Q: The target is anthranilate synthase, or possibly one domain of it: MRAFEGTAILGVCLGHQAINLAYGGTINRTAPVHGKASEIFHDGRGIFRGLQSPLKGGRYHSLAVEDLAPPLRITATTSDGVVMGVRHRSLPVEGVQFHPESVLTPEGKRLIANWLEGLGR

The starting binder is a nanobody: EVQLVESGGGLVQAGGSLRLSCAASGSIANVILLGWYRQAPGKQRVVVASIFGDDFPSYSNSVKGRFTISRDNAKNTVYLQMNSLKPEDTAVYYCWLPFGRNRHYWGQGTQVTVSS

Computed backbone of the complex, before any changes:
């Protein structure tokens, strides 16, 4: 992750976890989720702008962010506090734990479009 | 560890208003997600309003434009202003916040009954 500091990054699932690790956070086991949608509450900014909160997000993971890396901000969670999104405070780096590409994430295309628009296209 | 106490419910005629309060036993200043669920008789709990951070409220379609969620960090209190109440708003209302590690707190709830 640090080798890409000059590059905009959107991390999905494992990539989201890798972003947190790269900046000094931790991950840990959580109750496994294999192909279920969860309600994802979010900050309405960046990739989430204009999207309903909560939105449905497809999840396929058994690990999650535990300690958030200091330069990151939490941008989304489940109702019981599992981190579902992070954003770097100054760099164009974001991550989501859920899968925008999944059929279980109806707003996923809009989220990706928001990301691409944020790159200044 | 954190206790939540809801208040402000009651019986009200359709079209009326109520303001629910949720007092927390500890600081809510660093709590990133707060919200209100409701549970109508025989139904599952559903989210009606949430606030992410200090300034991003969101609402279910059934309450948009009628309900307003807010937080007062100095008083460790979350509010739900409910206007233009309808009989279908009849439910027990619970405030909640995440506890971390896949857990959250909610209180015992406050009953809202809207008569036609």
């Amino acid at each position: 992750m640090r080798a890409f500091e000059g590059t905009a990054i959107l991390g999905v699932c494992l990539g989201h976890q890798a972003i947190n690790l790269a900046y000094g956070g931790t991950i840990n086991r959580t109750a496994p989720v294999h192909g279920k949608a969860s309600e994802i509450f979010h900050d309405g900014r960046g990739i989430f702008r204009g999207l309903q909160s909560p939105l449905k997000g497809g999840r396929y993971h058994s690990l999650a962010v535990e300690d958030l890396a200091p330069p990151l901000r939490i941008t989304a969670t489940t109702s019981d506090g599992v981190v579902m999104g992070v954003r770097h405070r100054s760099l164009p780096v974001e991550g989501v734990q859920f899968h925008p590409e999944s059929v279980l994430t109806p707003e996923g295309k809009r989220l990706i479009a928001n990301w691409l628009e944020g790159l200044g296209r | 560890e954190v206790q939540l106490v809801e208040s402000g419910g009651g019986l009200v005629q359709a079209g009326g208003s109520l303001r629910l309060s949720c007092a927390a036993s500890g600081s809510i200043a660093n709590v990133i997600l707060l919200g209100w669920y409701r549970q109508a008789p025989g139904k599952q709990r559903v989210v009606v309003a949430s606030i992410f951070g200090d300034d991003f409220p969101s609402y279910s379609n059934s309450v948009k434009g009628r309900f307003t969620i807010s937080r007062d960090n100095a008083k460790n209190t979350v509010y739900l202003q409910m206007n233009s109440l309808k009989p279908e708003d009849t439910a027990v209302y619970y405030c909640w916040l995440p506890f971390g590690r896949n857990r959250h707190y909610w209180g015992q709830g406050t009953q809202v009954t809207v008569s036609s």

A: All structures and binding effects here are predictions, and none has been measured.

Q: Numbering each chain sequentially, binder Pro57 in CDR2 makes no steady target contact. How would Pro57Ile fare?

A: Likely better, so it becomes the reference. Isoleucine makes no steady contact either, leaving the gain unexplained, though removing proline may relax the neighbouring backbone.

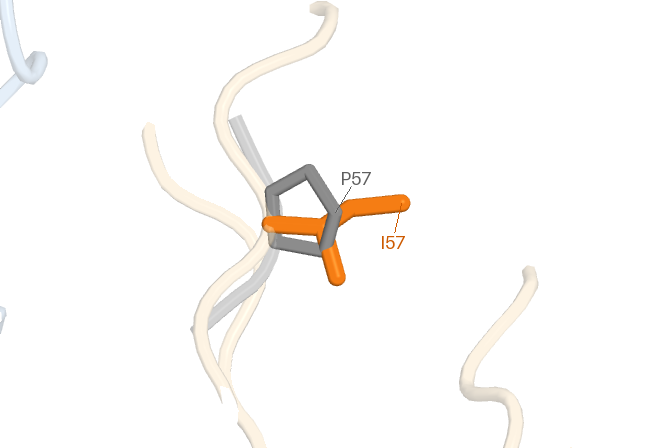
Pro57Ile, with no target residue nearby; close-ups show old side chains gray, new ones orange and target residues blue. Dashes in these pictures mark polar contacts in a single prediction; only those that persist from model to model count as bonds in the text.

Q: Binder Phe56 lies against target His42, Asp43, Gly44 and Ser53. How does Phe56Ser alter recognition?

A: Predicted recognition worsens sharply, and the reference stays. The mutant has no reliable placement on the target. Serine is probably too small to cover the loop surface beneath the ring.

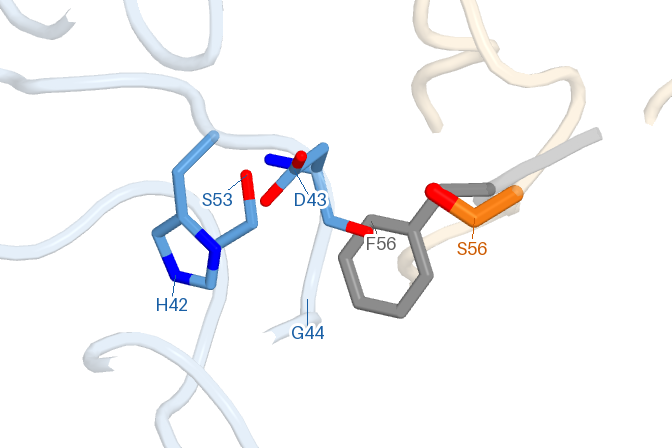
Phe56Ser laid onto the earlier pose, with target His42, Asp43, Gly44 and Ser53.

Q: Binder His104 in CDR3 rests on target Asp80. How does His104Ala compare in affinity?

A: It is predicted to outperform the reference and is carried forward. Alanine still touches Asp80, and binder Lys64 gains a hydrogen bond to target Gln52. The histidine ring appears unnecessary, though the source of the gain is unclear.

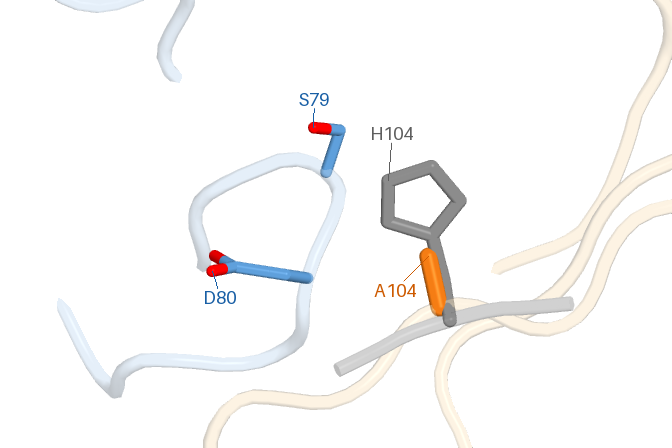
His104Ala beside target Ser79 and Asp80.

Q: Binder Leu33 and Ser50 both meet target Phe41. Does combining Leu33Lys and Ser50Phe lose or gain affinity?

A: It loses a great deal of predicted affinity and is dropped. No dependable binding arrangement emerges. A charge beside the target's ring could be costly, as could crowding from a new phenylalanine, but neither replacement is isolated.

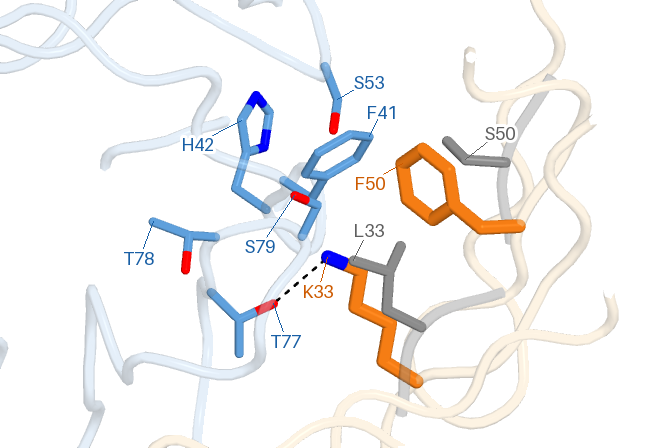
Leu33Lys and Ser50Phe around target Phe41, His42, Ser53 and Thr77 to Ser79.

Q: Binder Val31 in CDR1 has no lasting target contact. How would Val31Ala fare?

A: Likely on par with the reference, which stays. Alanine also stays clear of the target, and binder Pro98 loses its contact with target Gly81 at no evident cost.

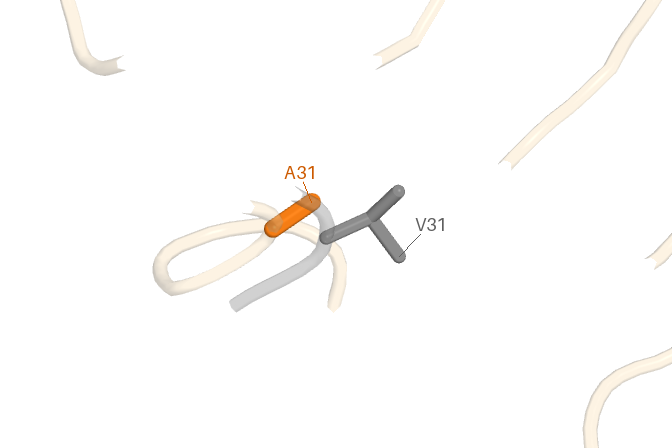
Val31Ala, with no target residue close enough to draw.

Q: Binder Phe52 spans target Phe41 to Asp43 and Thr75 to Thr77. What does Phe52Leu do to recognition?

A: Modelled recognition becomes far worse, so phenylalanine stays. Leucine reaches only the first stretch, and binder Ile32 and Arg101 lose target Ile74 and Glu66, respectively. New hydrogen bonds from binder Ser58 to target Gln52 and Ser53 do not compensate. A broad ring seems necessary to bridge both stretches.

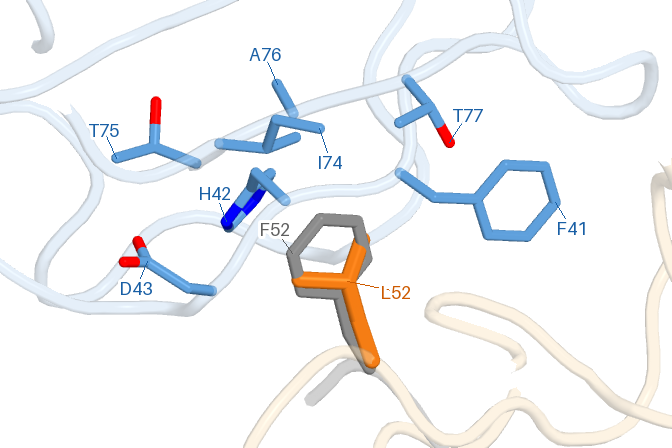
Phe52Leu with target Phe41 to Asp43 and Ile74 to Thr77.

Q: Binder Ile32 leans on target Ile74. How does Ile32Val compare in affinity?

A: It matches the reference closely in the predictions and is not adopted. Valine keeps the hydrophobic contact, suggesting the extra carbon matters little. Binder Leu33 and Phe52 gain contacts, while Pro98 and Lys64 lose theirs.

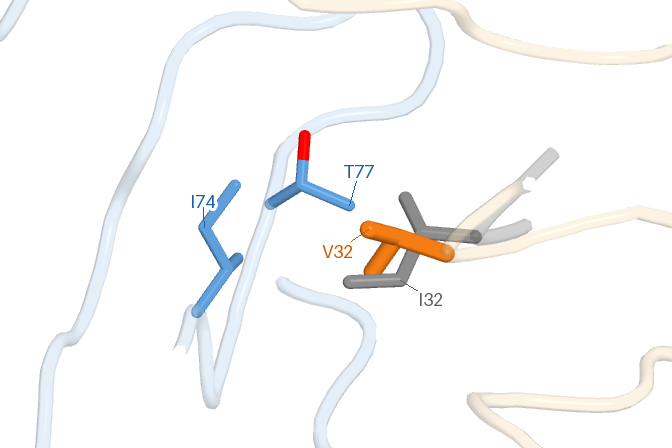
Ile32Val near target Ile74 and Thr77.

Q: Binder Phe52 covers those two target stretches. Does Phe52Asn lose or gain affinity?

A: The predicted loss is large, and the reference stands. Asparagine hydrogen-bonds to the backbone of target His42 and Asp43 but leaves Phe41 and Thr75 to Thr77. Binder Ser50 also loses target Phe41, and Tyr59 and Lys64 lose Gln52. New polar bonds, including CDR3 backbone bonds to target Gly81, apparently cannot replace the ring's coverage.

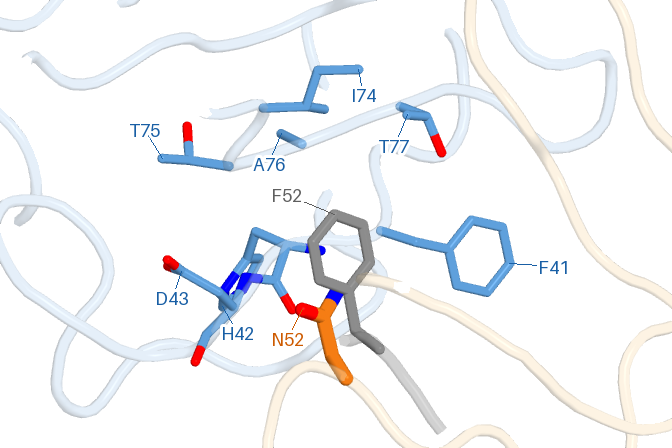
Phe52Asn with target Phe41 to Asp43 and Ile74 to Thr77.

Q: Binder Ser58 sits against target Ser53. How would Ser58Ile fare?

A: Likely worse, so serine remains. Isoleucine still touches Ser53, but binder Tyr59 and Lys64 lose their hydrogen bonds to target Gln52, and Phe52 loses target Thr77. A bulky, branched side chain may fit this polar edge poorly.

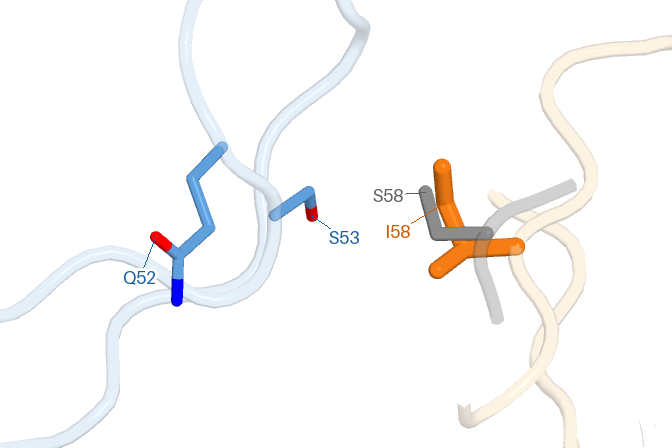
Ser58Ile beside target Gln52 and Ser53.

Q: Binder Leu33 touches target Phe41. How does Leu33Val alter recognition?

A: Predicted recognition is essentially unchanged, and the reference stays. Valine still meets the ring, so a smaller hydrophobic residue seems sufficient, although binder Ile32 loses target Ile74 and Lys64 loses Gln52.

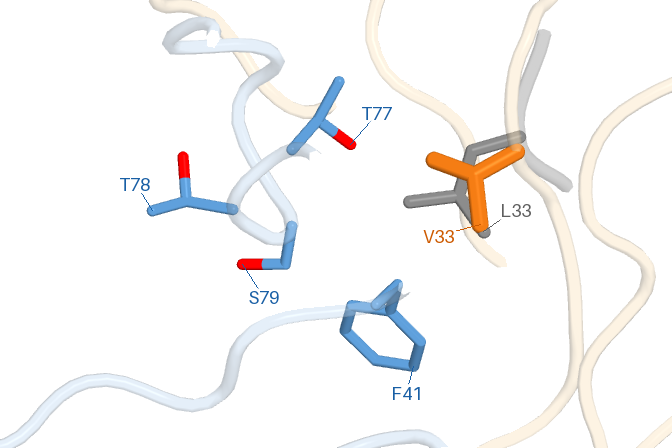
Leu33Val with target Phe41 and Thr77 to Ser79.

Q: Binder Pro98 contacts target Asp80 and Gly81, while binder Arg101 lies against target Glu66 and hydrogen-bonds to its backbone. How does Pro98Val with Arg101Ile compare in affinity?

A: The pair is predicted to outperform the reference and takes its place. Val98 only grazes target Thr78, Ser79 and Gly81, while Ile101 settles against target Ile74 and Val83. Binder Asn102 gains a backbone hydrogen bond with target Gly81 and loses its bond to Thr30. Covering the hydrophobic patch plausibly helps, but neither replacement can be credited alone.

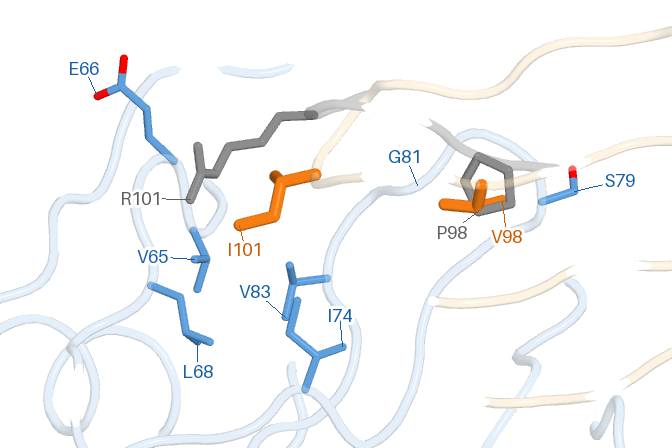
Pro98Val and Arg101Ile, the old binder laid onto the new pose, near target Glu66, Ile74, Gly81 and Val83.

Q: Binder Phe52 now touches target Phe41 to Asp43, Thr75 and Ala76. Does Phe52Ile lose or gain affinity?

A: It loses predicted affinity and is set aside. Isoleucine keeps only His42 and Asp43. As with leucine, hydrophobicity without the ring's reach seems insufficient.

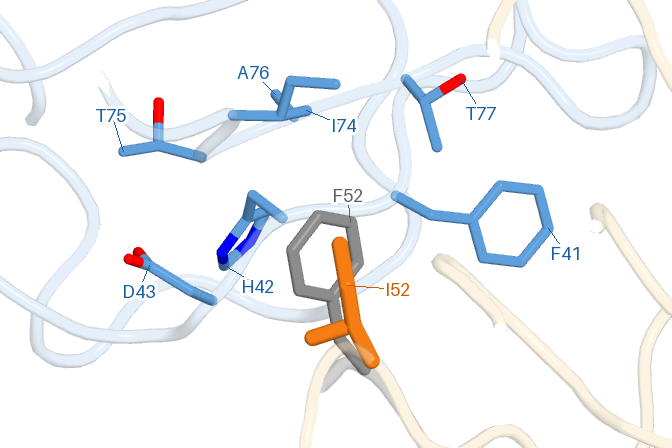
Phe52Ile with target Phe41 to Asp43 and Ile74 to Thr77.

Q: Binder Ala29 has no steady contact, and Phe56 covers target His42 to Gly44. How would Ala29Ser with Phe56Tyr fare?

A: Likely level with the reference, which is retained. Ser29 makes no steady contact, and Tyr56 covers the same residues. Given the serine result at 56, the ring is probably what matters there.

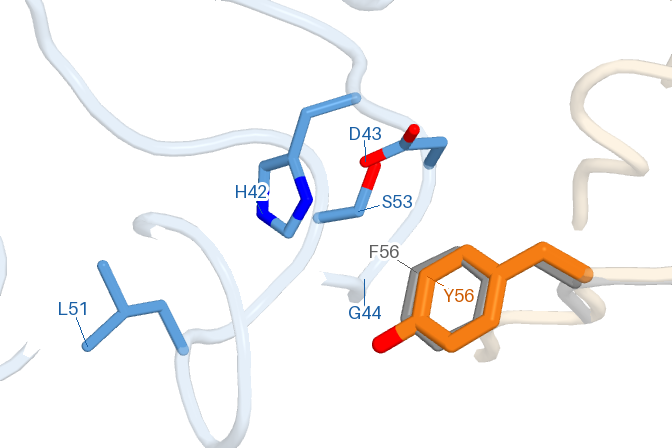
Phe56Tyr with target His42 to Gly44, Leu51 and Ser53.

Q: Binder Val98 just brushes target Thr78, Ser79 and Gly81. How does Val98Leu alter recognition?

A: Computed recognition is about the same, so valine stays. Leucine makes firmer contact, with target Thr77 and Gly81, but filling this space seems to add little.

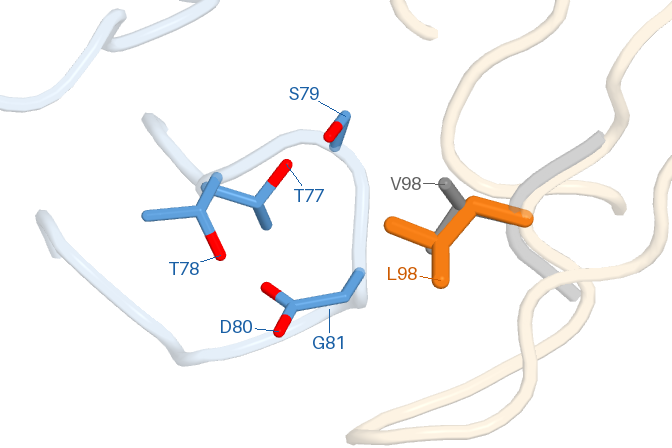
Val98Leu alongside target Thr77 to Gly81.

Q: Binder Ser58 still adjoins target Ser53. How does Ser58Arg compare in affinity?

A: The prediction closely matches the reference, which stays. Arginine hardly meets Ser53, and binder Tyr59 loses its bond to target Gln52, so that loss alone probably does not explain the isoleucine result. Flexible arginine may turn toward solvent where isoleucine cannot.

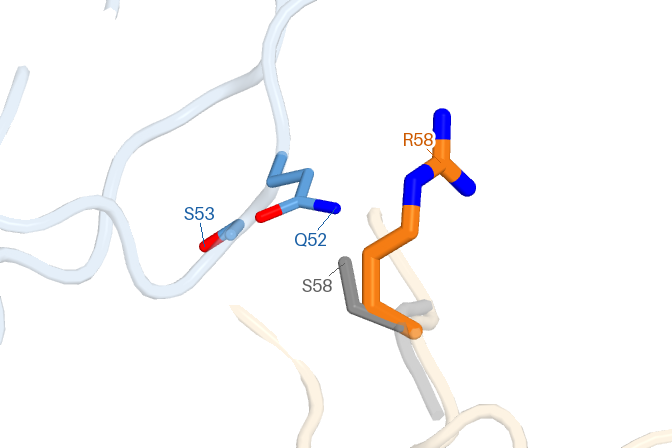
Ser58Arg beside target Gln52 and Ser53.

Q: Binder Ile101 rests on target Ile74 and Val83. Does Ile101Val lose or gain affinity?

A: Neither is predicted, and isoleucine remains. Valine keeps Val83 and touches Glu66 instead of Ile74, suggesting some latitude in hydrophobic size.

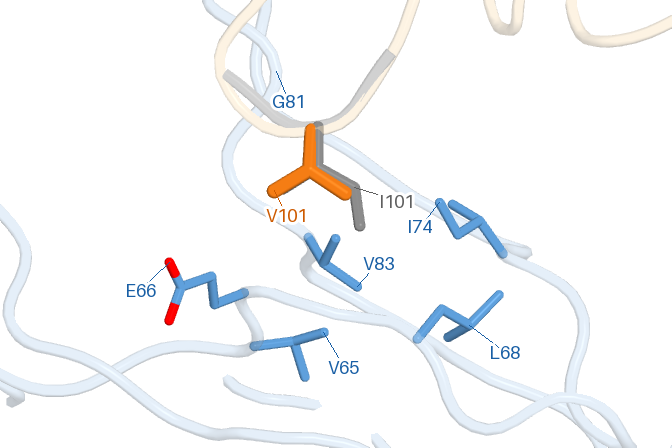
Ile101Val near target Glu66, Ile74 and Val83.

Q: Binder Ala104 contacts target Asp80. How would Ala104Val fare?

A: Likely on par, leaving the reference in place. Valine keeps the same contact, so this spot seems to accept either compact side chain.

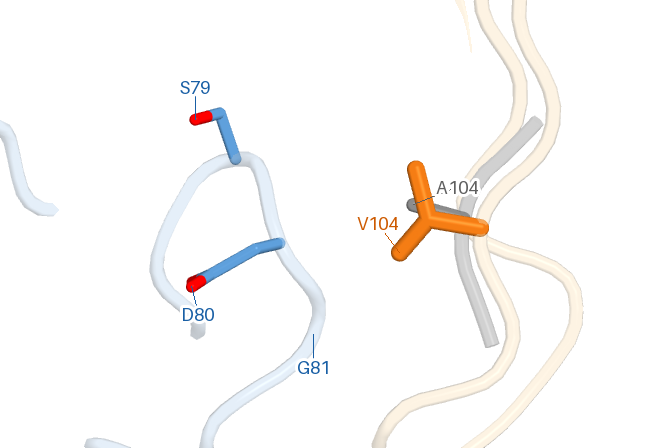
Ala104Val beside target Ser79 to Gly81.

Q: Binder Val31 still lacks a steady contact. How does Val31Ala alter recognition in the present reference?

A: Predicted recognition is again unchanged, and valine stays. Alanine makes no steady contact, consistent with a position outside the interface.

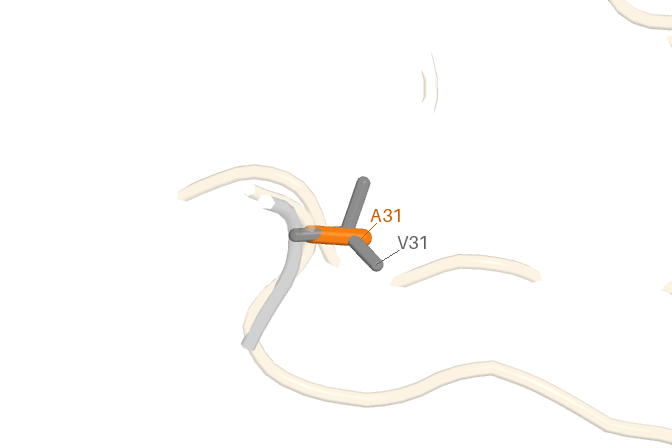
Val31Ala, with no target residue in drawing range.

Q: Binder Arg103 only skims target Asp80. How does Arg103Tyr compare in affinity?

A: It is expected to match the reference and is not kept. Tyrosine is just as peripheral, so arginine's charge probably contributes little despite the nearby acid.

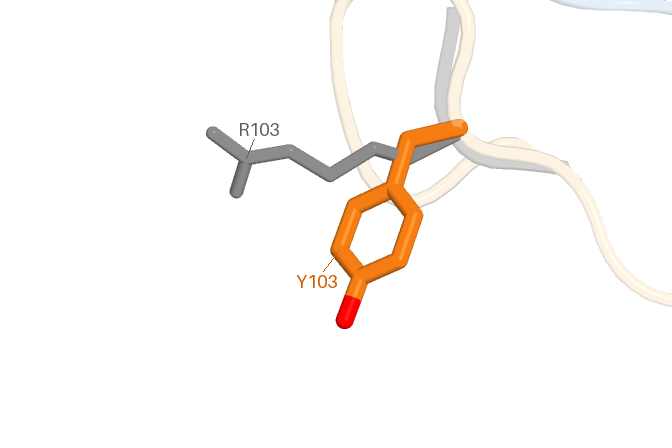
Arg103Tyr, with no target residue near enough to draw.

Q: Which design is best overall?

A: The one carrying Pro57Ile, Pro98Val, Arg101Ile and His104Ala. It is predicted to bind far better than the starting nanobody, with a confidently modelled interface.

Its sequence is: EVQLVESGGGLVQAGGSLRLSCAASGSIANVILLGWYRQAPGKQRVVVASIFGDDFISYSNSVKGRFTISRDNAKNTVYLQMNSLKPEDTAVYYCWLVFGINRAYWGQGTQVTVSS

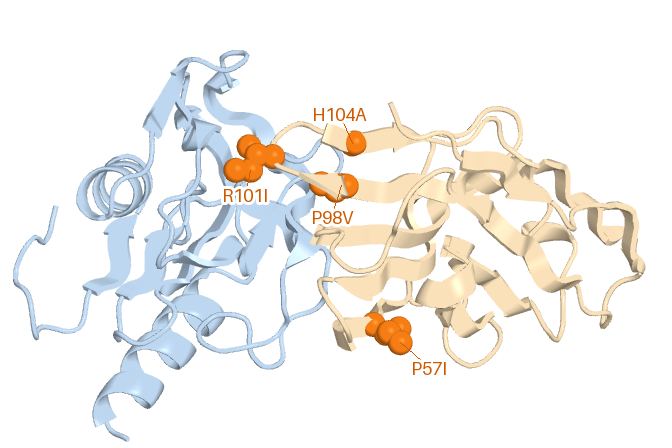
The final complex, target pale blue and binder pale orange, with side chains that differ from the start as orange spheres.

Q: What does this target want from a binder?

A: The predictions favor two aromatic anchors in CDR2: phenylalanine at 52, bridging target Phe41 to Asp43 with Thr75 and Ala76, and phenylalanine or tyrosine at 56, over His42 to Gly44. Target Phe41 is also surrounded by binder Val47, Ser50, Trp96 and leucine or valine at 33.

Isoleucine or valine suits binder positions 32 and 101, by the target's Ile74 and Val83 patch, and alanine or valine suits 104, against target Asp80. Isoleucine is favored over proline at 57, without direct contact. Backbone hydrogen bonds link binder Tyr59 to target Gln52 and Asn102 to Gly81, though the former appears dispensable.

The predictions disfavor removing either aromatic anchor, even in exchange for hydrogen bonds, as well as isoleucine at 58 and lysine at 33 combined with phenylalanine at 50.